# Tuning a minibinder against a VapC45 PIN-like protein

The target was a VapC45 PIN-like domain-containing protein from Enterobacterales, and the sequence used may represent just one domain of it.

Target sequence: MSLDTADFPLVWMRRNGRDTQAELAEFSALLARAEPFVLMTDRSVGDEGEEHDRDARTQVALWKRDNRAALKRWAKGMIMLEPDDAKRVAAEAFAEYGAKFWGYPILVAADEAAGRMLALTLLSK

Starting minibinder, 93 residues: HVEQDVEELKTILELSQGMYQVVKNSKNGKKLRKLIKKLIPYTKYVLKTYPKVTEAEFAKDVIEIMALFREVSLEFSPVETADAEDKMRGIPN

In silico complex, binder last:
Amino acid sequence: MSLDTADFPLVWMRRNGRDTQAELAEFSALLARAEPFVLMTDRSVGDEGEEHDRDARTQVALWKRDNRAALKRWAKGMIMLEPDDAKRVAAEAFAEYGAKFWGYPILVAADEAAGRMLALTLLSK
Amino acid sequence: HVEQDVEELKTILELSQGMYQVVKNSKNGKKLRKLIKKLIPYTKYVLKTYPKVTEAEFAKDVIEIMALFREVSLEFSPVETADAEDKMRGIPN
């Protein structure tokens, strides 16, 4: 996963072959900007092969613990784009539990236009 | 950190119990149910015992619980997808 900030404050989570430490460093740099943002992803949850490694999950847990305050302040939410009906049902169920874990809203949209509208709403508060 | 960790473990416990209720009868949820059945009693035990252990021991358990909850969460979405797909295939009944 890598973060694409070309469309800031919409920050796209892109799939790549980077290791977990590199991904967390990018997220840390994003938080260090100290500006509100919304995460955008078109990845299905089951496509995250690197998150299946126990050491990676431990690294993410440590990082989250150290970054709670910055996440709460600057991460205004995440938009999951999922056009497939069955996967969207699953994404909506995941979003409920994920929001409580990460501390920001996670919303699901069927397409990018709807997703961008939701992101702008999160940013306006 | 200890107060925030305790609140997070309480949240994880609540979420894990809710996830279990959703998938307790799912034909696609066997592996997920096994993970949740490991997570819930572990989280309860740590929440009960943390005032009697060092902060380092508690932090280690918090990290393990968070890592296990992440695994549970990653398994939850595929189970819900498979359940939704089965339901759509059965709709004409």
């Amino acid at each position: 996963m890598s973060l694409d900030t070309a469309d800031f404050p919409l920050v796209w989570m892109r799939r790549n072959g980077r290791d977990t430490q590199a991904e967390l460093a990018e997220f840390s740099a994003l938080l260090a900007r100290a500006e509100p943002f919304v995460l955008m992803t078109d990845r299905s949850v089951g496509d995250e092969g690197e998150e299946h490694d126990r050491d990676a999950r431990t690294q993410v847990a440590l990082w989250k613990r150290d970054n709670r305050a910055a996440l709460k302040r600057w991460a205004k939410g995440m938009i999951m784009l999922e056009p497939d009906d069955a996967k969207r049902v699953a994404a909506e169920a995941f979003a409920e539990y994920g929001a409580k874990f990460w501390g920001y809203p996670i919303l699901v949209a069927a397409d990018e236009a709807a997703g961008r509208m939701l992101a702008l709403t999160l940013l306006s508060k | 950190h200890v107060e925030q960790d305790v609140e997070e473990l309480k949240t994880i416990l609540e979420l894990s119990q809710g996830m279990y209720q959703v998938v307790k009868n799912s034909k696609n949820g066997k592996k997920l149910r096994k993970l949740i059945k490991k997570l819930i009693p572990y989280t309860k035990y740590v929440l009960k015992t943390y005032p009697k252990v060092t902060e380092a021991e508690f932090a280690k358990d918090v990290i393990e619980i968070m890592a296990l909850f992440r695994e549970v969460s990653l398994e939850f979405s595929p189970v819900e997808t498979a359940d939704a797909e089965d339901k759509m295939r059965g709709i004409p009944n």

The site on the target combined a basic helical stretch (Arg57, Lys64, Arg65, Arg68), a more hydrophobic helical surface running from Ala86 to Phe101, and a loop around Val45 to His52. The binder met it with helices 1 and 3.

Every structure and binding effect described here was computed rather than measured. Each variant was compared with the parent sequence, meaning the best design up to that point.

## 1. Glu8Phe

Given Glu8Phe, the variant was expected to fall short of the parent sequence in binding. On binder helix 1, Glu8 had formed salt bridges with the target's Lys64 and Arg68. Phenylalanine cannot pair with those charges that way, which may explain why no reliable binding pose emerged.

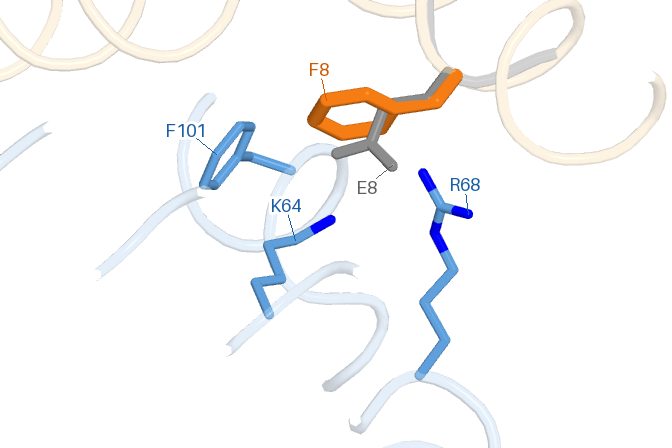
Glu8Phe with target Lys64, Arg68 and Phe101, showing the old side chain in gray, the new one in orange and target residues in blue. Only one of the repeated predictions is pictured each time, with dashes for its possible hydrogen bonds; some don't hold up in repeat predictions, and the text doesn't count them.

## 2. Ile12Trp

Bearing Ile12Trp, the binder was predicted to bind about as strongly as before. Ile12, on helix 1, had only grazed target Phe101, whereas tryptophan rested against it and hydrogen-bonded to the backbone of target Lys100. Losses elsewhere, including binder Arg70's salt bridge to target Glu51, may have offset those gains. Isoleucine stayed.

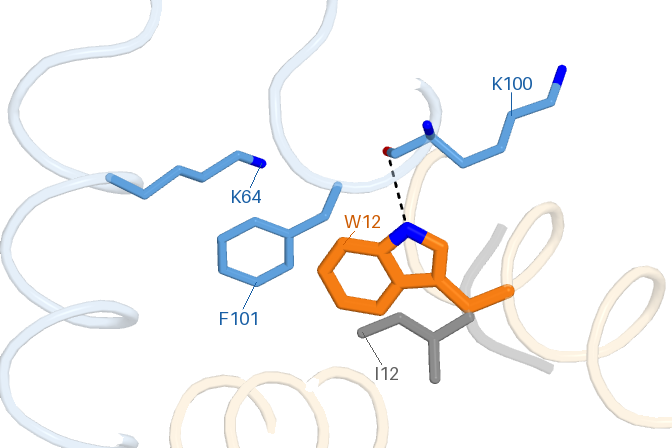
Ile12Trp with target Lys64, Lys100 and Phe101.

## 3. Asp5Tyr

Modelled binding for Asp5Tyr was weaker than for the parent sequence. Asp5, on helix 1, had made salt bridges to target Arg65 and Arg68. With tyrosine the binder could not be placed with confidence, suggesting that the negative charge mattered.

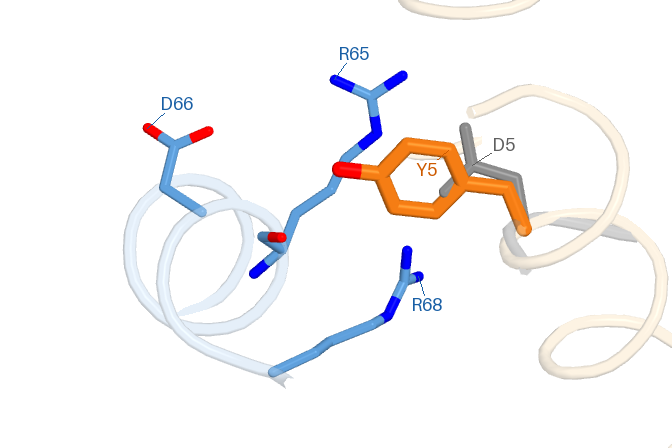
Asp5Tyr with target Arg65, Asp66 and Arg68.

## 4. Glu14Arg

Applied to the parent sequence, Glu14Arg was predicted to disfavor binding. Glu14, on helix 1, had made only glancing contact with target Lys100, yet the variant had no dependable pose. Repulsion between arginine and that lysine is a plausible cause.

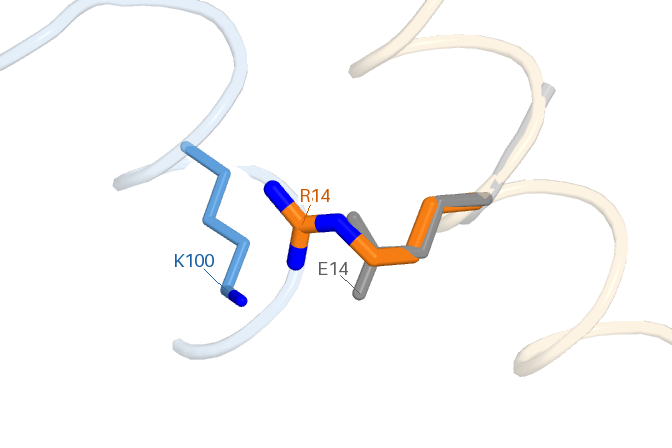
Glu14Arg with target Lys100.

## 5. Pro78Lys

With Pro78Lys, the variant was expected to surpass the parent sequence in binding. Neither residue at this helix 3 position held a steady target contact, although the binder's distant His1 gained one with target Arg65. The local contacts do not explain the gain, but removing proline may have steadied the helix. The mutation was carried forward.

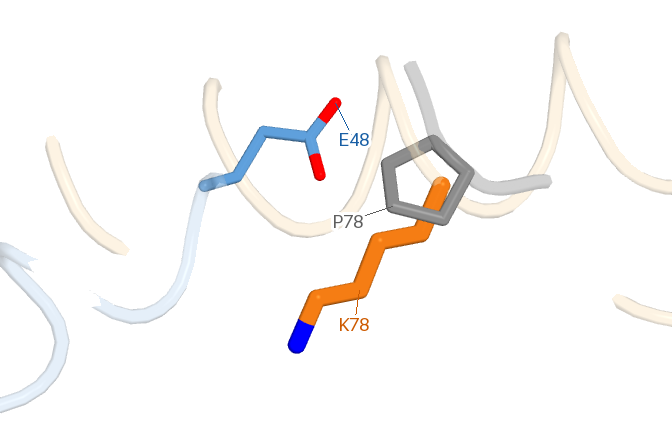
Pro78Lys with target Glu48.

## 6. Glu8Val

Carrying Glu8Val, the binder was predicted to bind far less strongly. Valine could not replace the salt bridges to target Lys64 and Arg68, and no convincing complex emerged. Both a large and a small nonpolar residue had now fared poorly here, pointing to the lost charge.

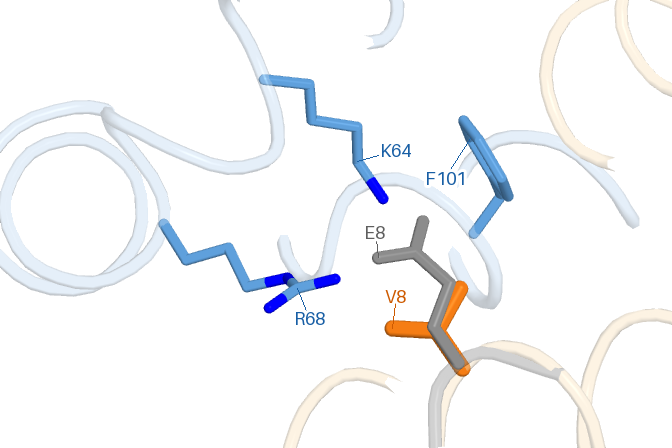
Glu8Val with target Lys64, Arg68 and Phe101.

## 7. Glu64Lys

Computed binding strength for Glu64Lys was lower than for the parent sequence. The binder's Glu64, on helix 3, had formed a salt bridge with target Arg54, while lysine found no lasting partner. Binder Leu15 also lost contact with target Phe101. A positive charge near Arg54 was probably unwelcome.

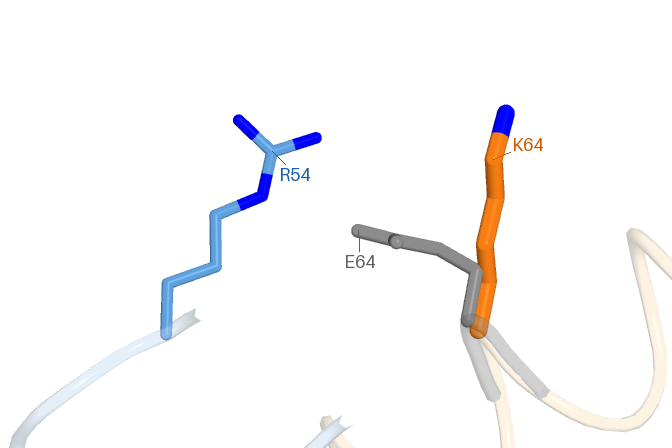
Glu64Lys with target Arg54.

## 8. Leu74Glu

Introduced into the parent sequence, Leu74Glu favored binding in the prediction. Leu74, on helix 3, had lain against target Glu51. Glutamate instead made a hydrogen bond to target His52 and a salt bridge to target Arg57, apparently a better match for this polar patch.

Binder Arg70 also gained contact with target Phe101. Binder Glu64 and Glu71 lost their respective salt bridges to target Arg54 and Arg57, so those pairings seemed dispensable. Leu74Glu joined Pro78Lys in the parent sequence.

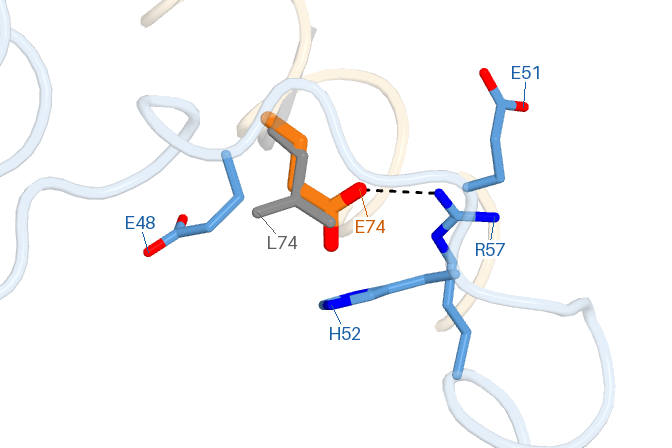
Leu74Glu with target Glu48, Glu51, His52 and Arg57.

## 9. Glu80Lys

Given Glu80Lys, the variant was expected to roughly equal the parent sequence in binding. Both side chains reached from helix 3 to target Ala90 and Ala93, suggesting that their aliphatic stems mattered more than their charge. Glutamate was retained.

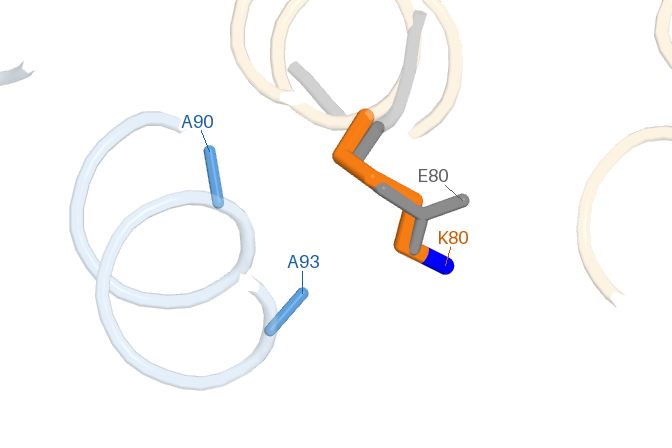
Glu80Lys with target Ala90 and Ala93.

## 10. Asp5Tyr

Bearing Asp5Tyr, this time on the updated parent sequence, the binder was predicted to bind much more weakly. Aspartate had nestled against target Arg65 and paired with both it and Arg68. Tyrosine again left the pose uncertain, so the gains on helix 3 apparently could not compensate.

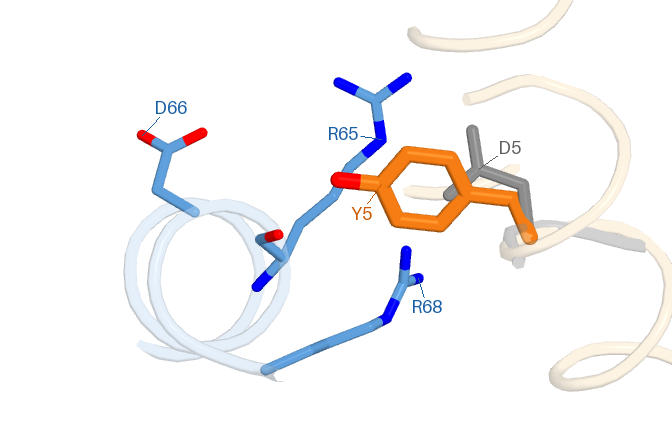
Asp5Tyr with target Arg65, Asp66 and Arg68.

## 11. Ala84Tyr

Modelled binding strength for Ala84Tyr was far below that of the parent sequence. Ala84, on helix 3, had fitted against target Ala86 and Val89. The variant lacked a trustworthy pose, probably because an aromatic ring needed more room than this spot offered.

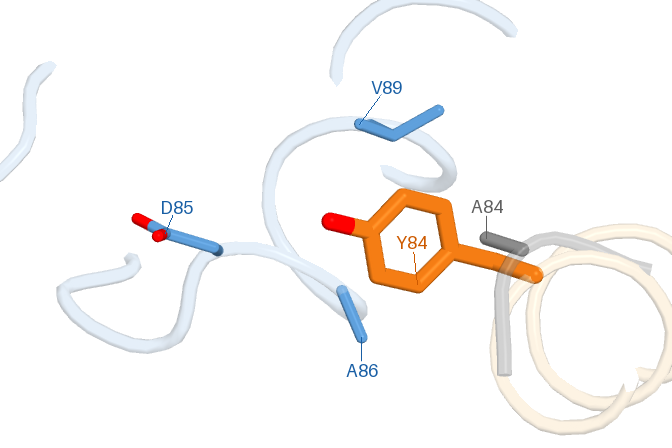
Ala84Tyr with target Asp85, Ala86 and Val89.

## 12. Lys78Met

Applied to the parent sequence, Lys78Met was predicted to be about neutral for binding. Lysine had only brushed target Gly46 and Glu50, and methionine made no persistent contact. Binder Glu14 lost a salt bridge to target Lys100 at no evident cost. The tie fitted the idea that removing proline was what had helped here. Lysine stayed.

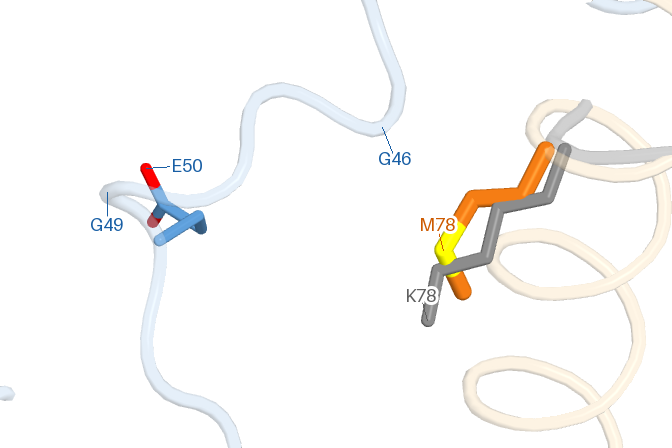
Lys78Met with target Gly46, Gly49 and Glu50.

## 13. Glu85Trp

With Glu85Trp, the variant was expected to trail the parent sequence in binding. On helix 3, tryptophan leaned on target Ala86, which glutamate had hardly reached. However, binder Arg70 lost contact with target Phe101, and binder Glu14 lost its bridge to target Lys100. The added bulk may have shifted the wider interface.

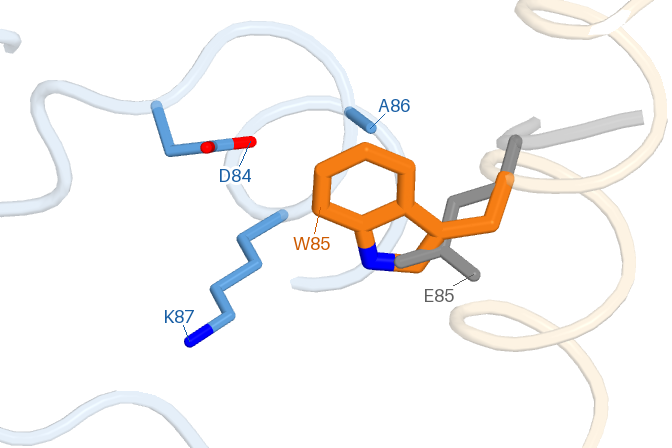
Glu85Trp with target Asp84, Ala86 and Lys87.

## 14. Gln4Tyr

Carrying Gln4Tyr, the binder was computed to bind far less strongly. Gln4, on helix 1, had rested against target Arg68, and tyrosine yielded no well-defined complex. The ring may have disturbed that arginine, which also paired with binder Asp5 and Glu8.

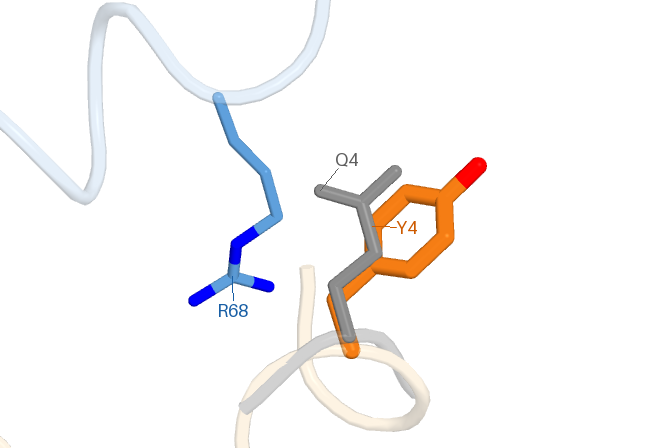
Gln4Tyr with target Arg68.

## 15. Ala67Glu

Predicted binding for Ala67Glu was much weaker than for the parent sequence. Ala67, on helix 3, had sat against target Arg57. Although glutamate can pair with arginine, no reliable pose was found, suggesting too little space for a longer, charged side chain.

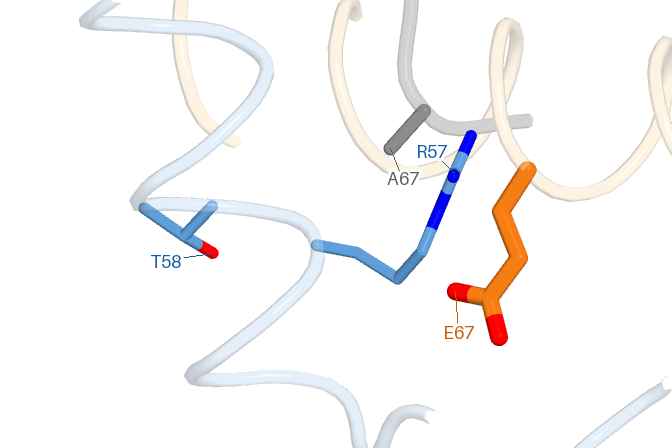
Ala67Glu with target Arg57 and Thr58.

## 16. Arg70Leu

Introduced into the parent sequence, Arg70Leu was predicted to favor binding strongly. Both residues at this helix 3 position touched target Arg57, Val60 and Phe101. Leucine probably suited the nonpolar valine and phenylalanine better, while removing a positive charge beside Arg57.

Elsewhere, binder Leu15 regained contact with target Phe101 and binder Glu8 settled against target Arg68, though binder Glu14 lost its bridge to target Lys100. The mutation was kept.

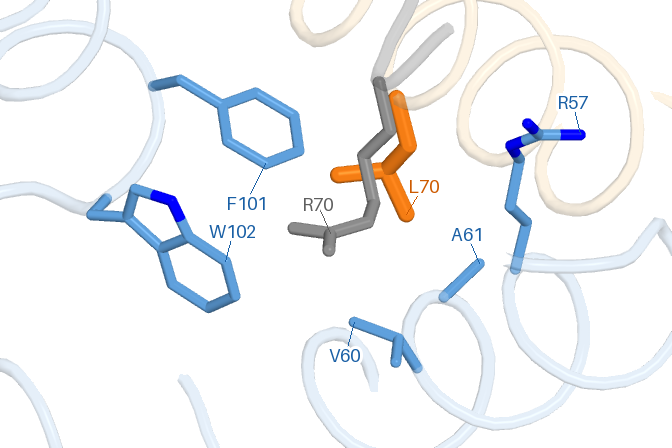
Arg70Leu with target Arg57, Val60, Ala61, Phe101 and Trp102.

## 17. His1Thr

Given His1Thr, the variant was expected to bind about as well as the parent sequence. His1, in the binder's N-terminal loop, had touched target Arg65, whereas threonine held no steady contact. That interaction seemed to contribute little, and the mutation was not adopted.

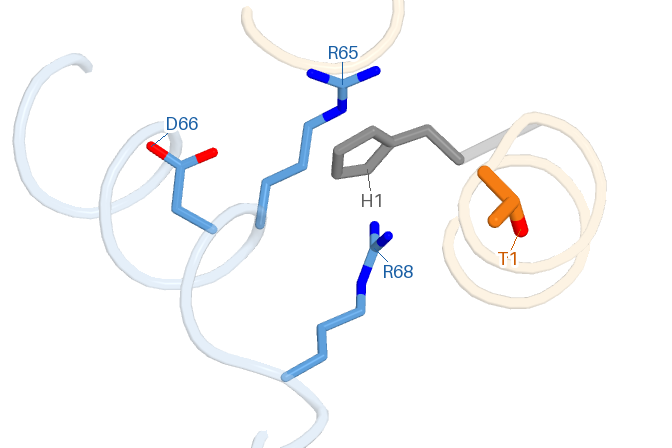
His1Thr with target Arg65, Asp66 and Arg68.

## What this target wants from a binder

The best design was Leu74Glu + Pro78Lys + Arg70Leu, with a confidently modelled interface and far better predicted binding than the start.

Final sequence: HVEQDVEELKTILELSQGMYQVVKNSKNGKKLRKLIKKLIPYTKYVLKTYPKVTEAEFAKDVIEIMALFLEVSEEFSKVETADAEDKMRGIPN

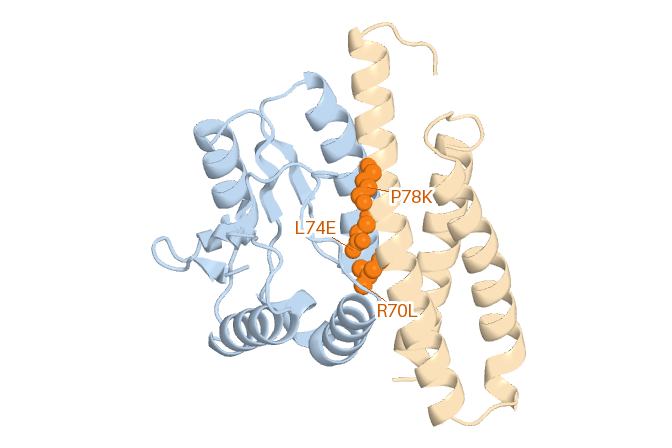
The final complex, with the target in pale blue, the binder in pale orange and side chains that differ from the start as orange spheres.

On binder helix 1, the predictions favored acidic residues at positions 5 and 8, facing the target's Lys64, Arg65 and Arg68. On helix 3, they favored nonpolar leucine at 70 against target Val60 and Phe101, glutamate at 74 beside target His52 and Arg57, and small alanines at 67 and 84. Lysine or methionine suited position 78, where proline had fared worse. Binder Leu15, Met19, Phe69 and Phe76 covered the target's aromatic patch at Tyr97 and Phe101, though they were never varied.

Binder positions 1, 12 and 80 tolerated the mutations tried. The predictions argued against positive charges at 14 and 64, bulky aromatics at 4, 84 and 85, glutamate at 67, and giving up either acid at 5 or 8.